User: What surface does this nanobody cover on its target, the Rop family plasmid primer RNA-binding protein from Salmonella?

Target: MSEKRMAAGLRRSLSALKRKITGLAAEWGDTDYSVMAALSRICDSIDEADEQLRYVLEEKDLIRENDDI

Starting binder: QVQLVESGGGSVQAGGSLRLSCAASGNIGILSTMGWFRQGPGKEREGVASINTRLGRIYYTDSVKGRFTISQDNAKNTIYLQMNSLKPEDTAMYFCAGAFATLGPGLSEGEYSYWGRGTQVTVSS

The predicted pose of the binder on its target:
């Protein structure tokens, strides 16, 4: 399995996790803002992981600049 | 719970500049991303620029790249849109918006749950 194919799979999984968290946040709604803020920070962590993955792939010349999820 | 208030709209001649501000208040800790949207006469609302206020990631729609700059002052819980080299086609009601999270650039209005009332920008030729 190529690094490019593995990376694409991981990026899709990260995107799916964000969608799941966003759905949970929508169900939680206005119940508690501290929980909402914590869920939002989880999404930031997912974005940070994707950014690091993109950086590594650019160093290996496997993706174009600005290819974000 | 979250309130967004835009200011800085007005009328200018083509080629001019304006700076919009959006002050956020309330439970703003739930927001990852803030953005500017605009709606011209007879048009659908479109994304202009977005910023993840925690990570600093910024995106622009193509028609404003090089002319508009989004920025933030976290001490004031405020984002800005500096608009230079304005054209008549930039005439629109400009909205500040806030999102829990975005998928990709954050230029799709459906991702945003919190909206300001808008500020009018009119660019005359």

Reply: It covers a mostly helical face, running from basic Lys18 and Arg19, across a nonpolar patch around Met36 and Leu39, to acidic Asp44, Asp47, Glu48 and Glu51. Numbering is sequential along each chain, with no antibody scheme. None of these binders has been made or tested; structures and outcomes alike are predictions.

User: The first round pairs Ile30Val with Phe100His. Binder Ile30, in CDR1, touches target Tyr33, Met36 and Ser40, while Phe100, in CDR3, lies against Ile21, Thr22, Ala25, Met36, Leu39, Ser40 and Cys43. Would the pair be an upgrade?

Reply: No, a predicted downgrade, with no reliable pose. Lost nonpolar contact may be responsible, but neither substitution can be singled out. The starting design remains the reference, the best so far.

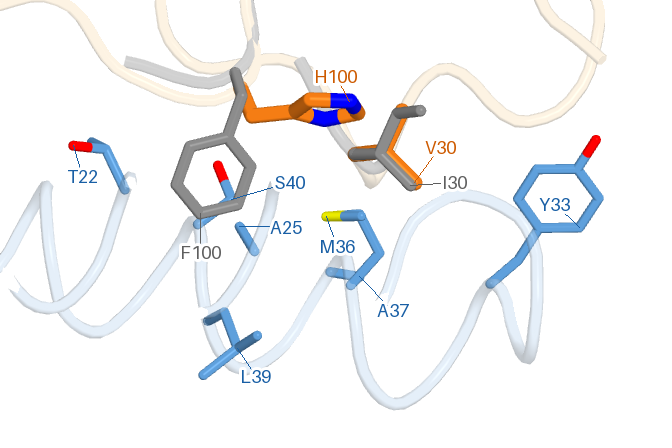
Ile30Val and Phe100His near target Tyr33, Met36 and Leu39, with old side chains gray, new ones orange and target residues blue. Throughout, dashed lines are the polar contacts of just the one model drawn; the text goes by what most predictions agree on, which may be fewer bonds.

User: Binder Ser32, in CDR1, only grazes target Ser40 and Asp44. In which direction does Ser32Thr push binding?

Reply: Upward, in the prediction, so it enters the reference. Threonine adds a methyl group but still only grazes them. Elsewhere, binder Leu55 gains contact with target Asp47, while Ile30 and Asn52 lose hydrogen bonds. These contacts don't explain the gain.

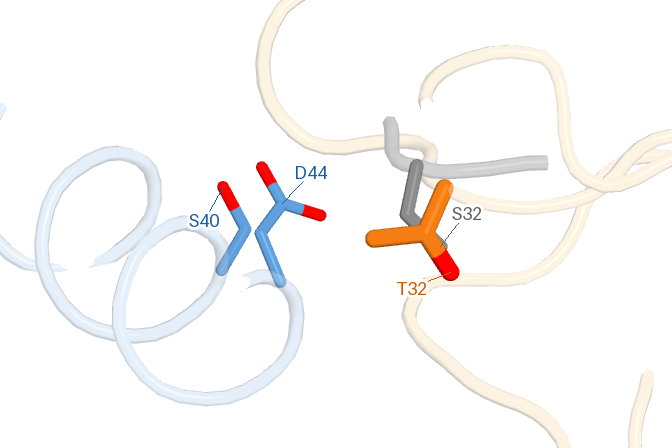
Ser32Thr beside target Ser40 and Asp44.

User: Binder Phe100 still occupies the patch around target Met36 and Leu39. Does the Phe100Tyr variant retain less affinity than the reference?

Reply: Yes, far less is predicted, and no dependable pose emerges. The added hydroxyl probably finds neither room nor a partner in this largely nonpolar site.

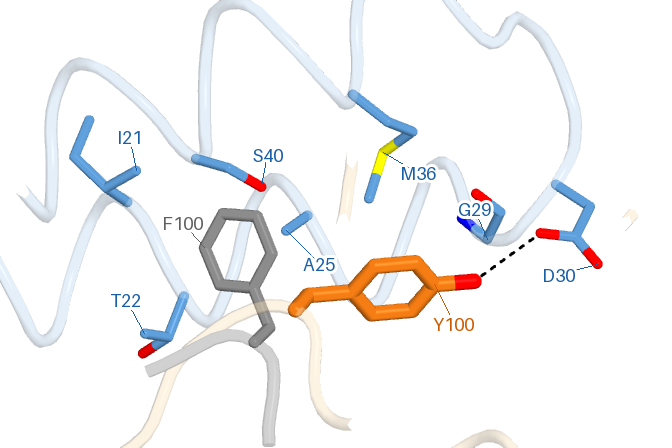
Phe100Tyr near target Ile21, Thr22, Ala25 and Met36.

User: Binder Leu103, in CDR3, rests on target Lys18 and Arg19. Should I prioritize Leu103Phe?

Reply: Yes, predicted binding rises, and it joins Thr32 in the reference. Phenylalanine touches the same residues, and binder Tyr59 gains a hydrogen bond to the backbone of target Asn66. A flat ring plausibly suits those long side chains and their positive charges.

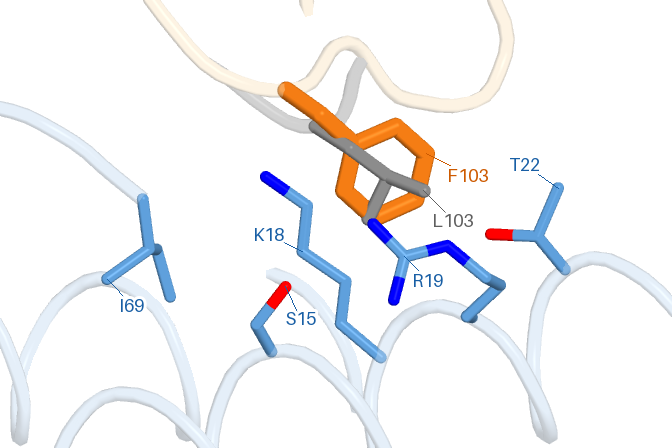
Leu103Phe beside target Lys18 and Arg19.

User: Binder Ala101, in CDR3, now just brushes target Lys18 and Thr22. Is Ala101Asp expected to enhance or reduce affinity?

Reply: It is expected to reduce it sharply, leaving no credible pose. Although Lys18 is close, a carboxylate here may be costly to shield from water, or repelled by target Asp47.

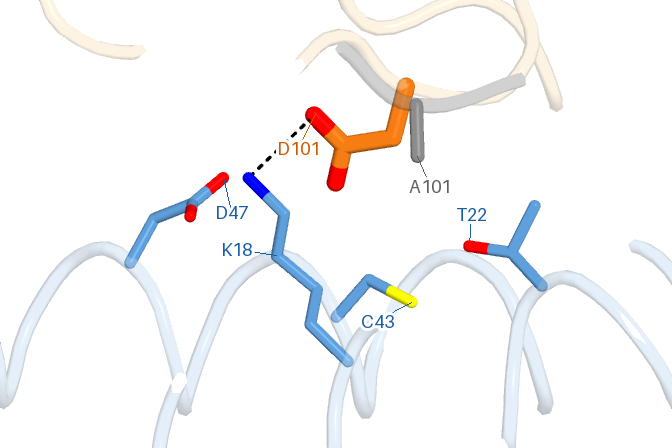
Ala101Asp near target Lys18, Thr22, Cys43 and Asp47.

User: Suppose Phe100His comes alone, replacing the ring that lies on target Met36, Leu39 and Cys43. Is that an upgrade?

Reply: No, a large predicted downgrade, again without a trustworthy pose. Histidine is smaller and more polar, so aromatic character alone seems insufficient. This could account for the first round, though Ile30Val remains unresolved.

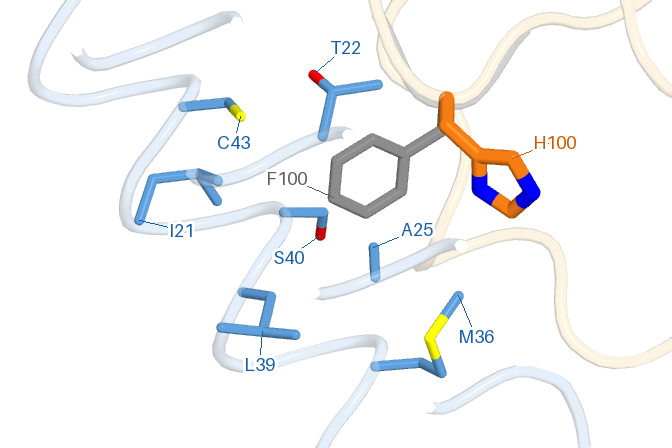
Phe100His, laid onto the earlier design's pose, near target Met36, Leu39 and Cys43.

User: This round combines Gly29Leu and Phe100Thr. The backbone of binder Gly29, in CDR1, hydrogen-bonds to target Tyr33 and Ser40, and Phe100 covers the nonpolar patch. Which way does binding go?

Reply: Steeply downward in the prediction, with no convincing pose. Small, polar threonine is the likelier cause, given the other results at position 100, but this pair cannot establish that.

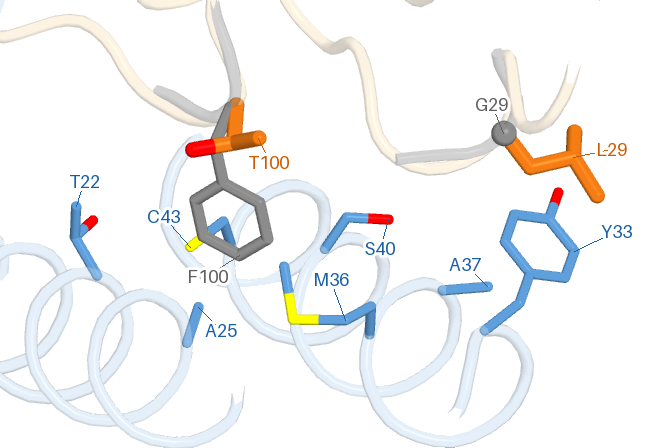
Gly29Leu and Phe100Thr, laid onto the earlier design's pose, near target Tyr33, Met36 and Ser40.

User: Binder Thr102, in CDR3, hydrogen-bonds through its backbone to target Lys18. Does Thr102Tyr retain less affinity?

Reply: Yes, it is predicted to retain less. The hydrogen bond survives and the ring reaches target Asp68, so the contacts don't explain the loss. Perhaps threonine better supports the loop's shape.

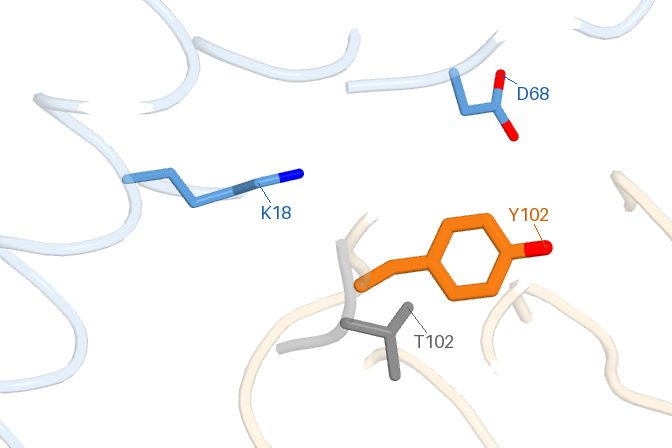
Thr102Tyr beside target Lys18 and Asp68.

User: Binder Asn27, in CDR1, leans on target Tyr33. Is Asn27Ile worth prioritizing?

Reply: Not particularly; predicted binding is about unchanged, so Asn27 stays. Isoleucine leans on the same ring, and contacts elsewhere are both gained and lost. This position seems to accept either polar or nonpolar character.

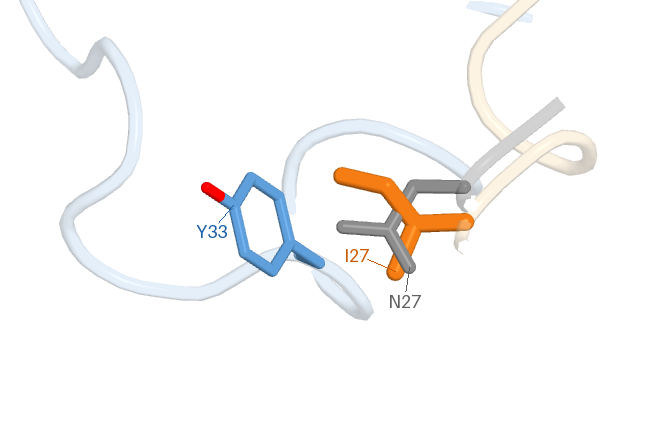
Asn27Ile beside target Tyr33.

User: What about Gly29Leu alone, where the binder's backbone bonds to target Tyr33 and Ser40? Enhancing or reducing?

Reply: It is expected to be neither, and Gly29 stays. The Ser40 bond persists, the Tyr33 bond goes, and binder Arg57 gains packing against target Asp68. This tolerance points to Phe100Thr as the trouble in the earlier pair.

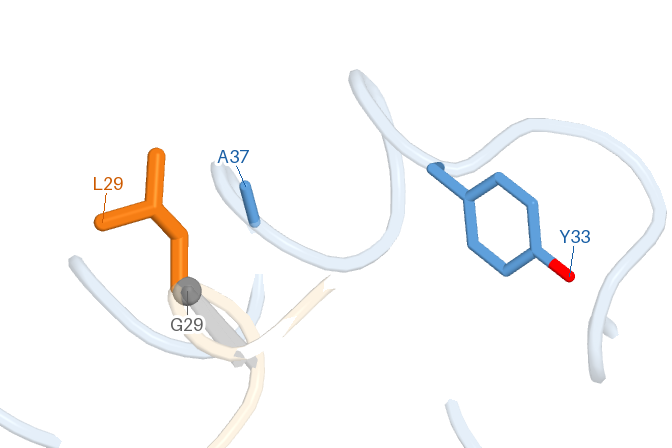
Gly29Leu near target Tyr33 and Ala37.

User: Binder Phe103 lies along target Lys18 and Arg19. Would swapping in Phe103Gly be an upgrade?

Reply: No, a predicted downgrade. Glycine scarcely reaches target Lys18 and Ile69, and binder Tyr59 loses its bond to Asn66. Removing the side chain likely sacrifices useful packing and may loosen the loop.

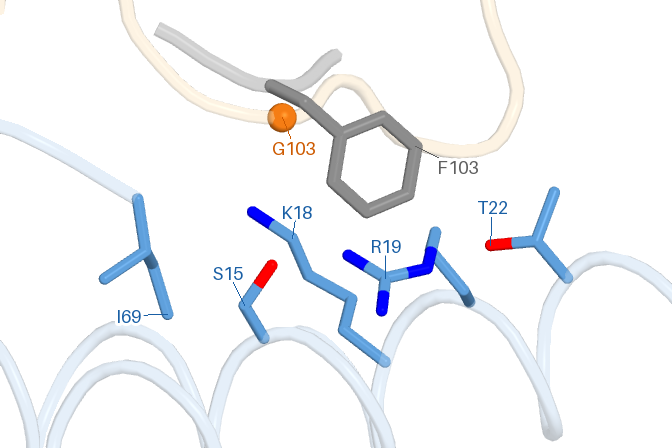
Phe103Gly near target Lys18, Arg19 and Ile69.

User: This round makes Asn52Arg and Arg57Trp in CDR2. Binder Asn52 hardly touches target Asp47. Arg57 forms salt bridges with target Glu51 and Asp68, but sits near the binder's similarly charged Arg54. Where does the pair push binding?

Reply: Strongly upward, by prediction, and both enter the reference. Arg52 forms salt bridges with target Asp44 and Asp47, despite approaching positive Lys18. Trp57 spreads over Asp47, Glu48 and Glu51. The pair plausibly places positive charge better, eases repulsion within the loop and adds a broad contact surface, but the credit is shared.

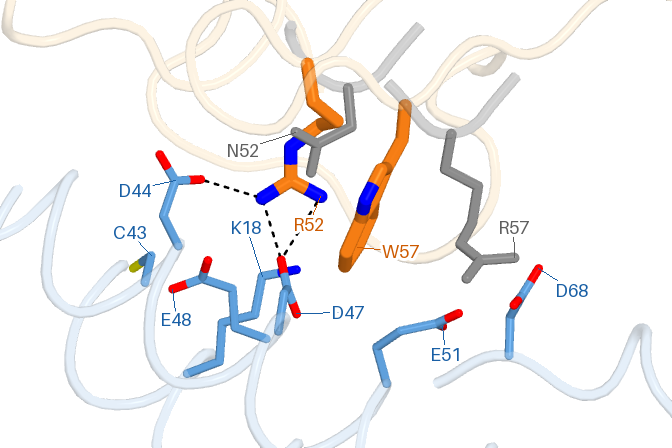
Asn52Arg and Arg57Trp near target Asp44, Asp47, Glu48 and Glu51.

User: Binder Gly29 now has its backbone bonded to target Ser40. Does Gly29Thr retain less affinity?

Reply: No, about the same is predicted, and the reference stands. Threonine keeps that bond, as leucine does, suggesting that the backbone matters more here than the side chain.

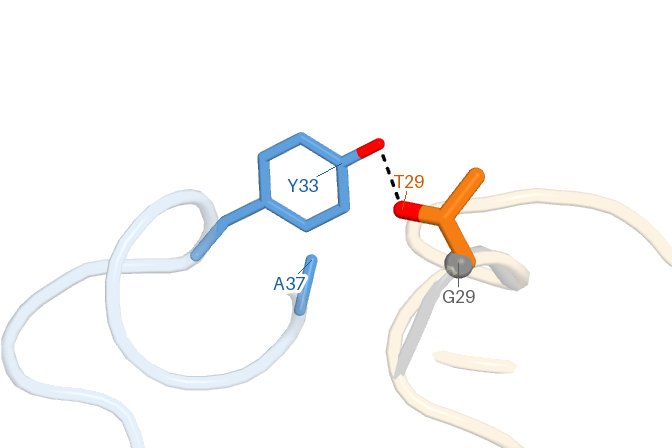
Gly29Thr near target Tyr33 and Ala37.

User: Binder Arg52 pairs with target Asp44 and Asp47, close to Lys18. Should Arg52Val be a priority?

Reply: No, predicted binding falls. Valine only skims Asp44 and cannot form salt bridges. Binder Arg54 also loses contact with target Arg41, and Gly104 loses its backbone bond to Ile69. Arginine's attraction to the aspartates apparently outweighs any repulsion from Lys18.

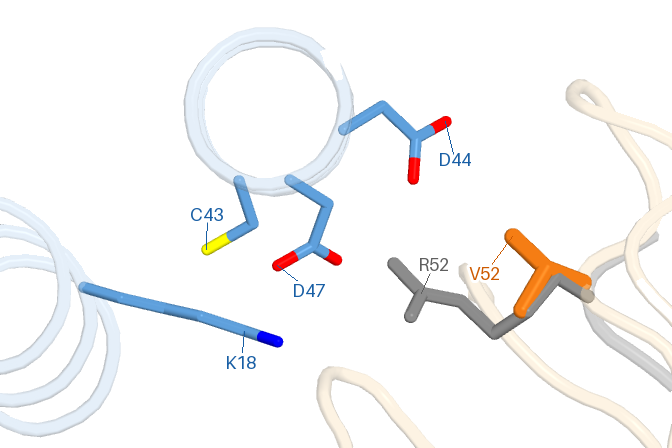
Arg52Val near target Lys18, Asp44 and Asp47.

User: Consider Phe103Glu with Gly104Asn. Binder Phe103 rests on target Lys18 and Arg19, and Gly104 bonds backbone to backbone with Ile69. Enhancing or reducing?

Reply: The pair is expected to be strongly reducing. Despite its opposite charge, Glu103 merely grazes target Ser15, Lys18 and Arg19. Asn104 makes no lasting contact, and binder Phe100 loses touch with Thr22. Losing the ring, a backbone shape that glycine allows, or both could be responsible.

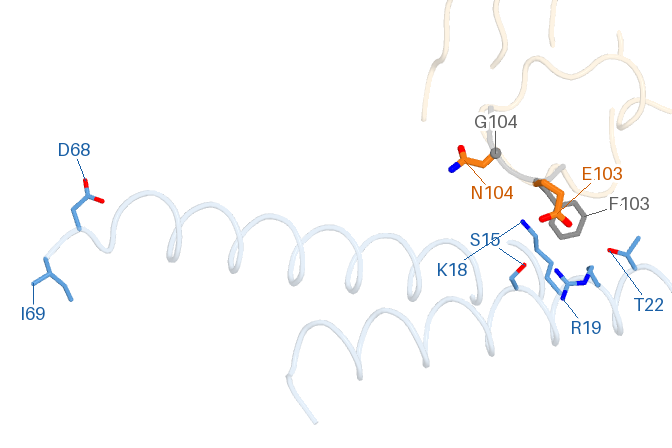
Phe103Glu and Gly104Asn near target Lys18, Arg19 and Ile69.

User: Binder Leu55, in CDR2, sits against target Asp44 and Glu48. Would Leu55Trp be an upgrade?

Reply: No, a predicted downgrade. Tryptophan keeps those contacts and adds a hydrogen bond to the Asp44 backbone. However, binder Arg54 loses its hydrogen bonds to Ser40 and packs against Asp44 instead of Arg41. The bulkier ring may displace its neighbor.

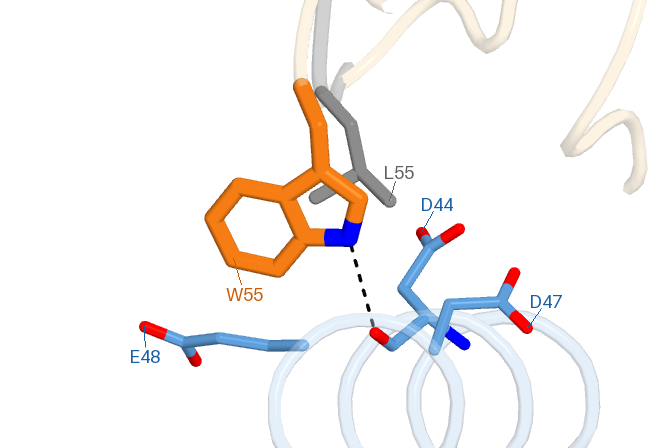
Leu55Trp beside target Asp44, Asp47 and Glu48.

User: Which design comes out best overall?

Reply: The one carrying Ser32Thr, Asn52Arg, Arg57Trp and Leu103Phe. It is predicted to bind far better than the start, with a confidently modelled interface.

Final binder: QVQLVESGGGSVQAGGSLRLSCAASGNIGILTTMGWFRQGPGKEREGVASIRTRLGWIYYTDSVKGRFTISQDNAKNTIYLQMNSLKPEDTAMYFCAGAFATFGPGLSEGEYSYWGRGTQVTVSS

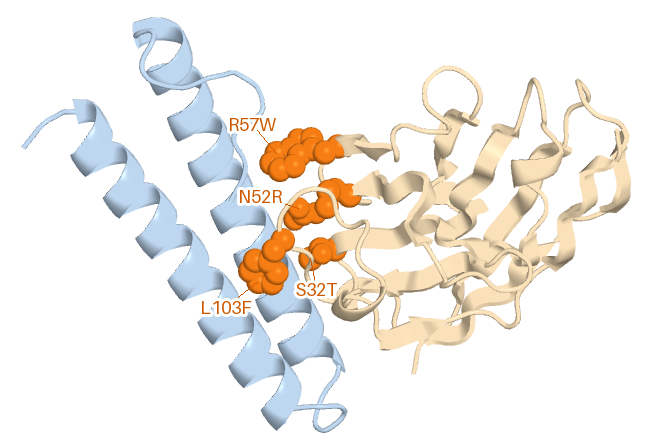
The final complex, with the target pale blue, the binder pale orange and side chains that differ from the start as orange spheres.

User: What does this target want from a binder?

Reply: The predictions favor phenylalanine at binder position 100, on the patch around target Met36, Leu39 and Cys43; even close, more polar relatives fare badly. They also favor phenylalanine at 103, against target Lys18 and Arg19.

On the acidic stretch, they favor arginine at binder position 52, reaching target Asp44 and Asp47, together with tryptophan at 57. Binder Arg54, never varied, bonds to Ser40 and Asp44, and its neighbor at 55 does better as leucine than tryptophan. In CDR1, threonine is preferred to serine at 32, while 27 and 29 tolerate the substitutions tried.

The predictions argue against aspartate at binder position 101, tyrosine at 102, glycine at 103, and Glu103 paired with Asn104. Extra bulk or a nearby opposite charge is not enough when it may disturb how the loops already sit.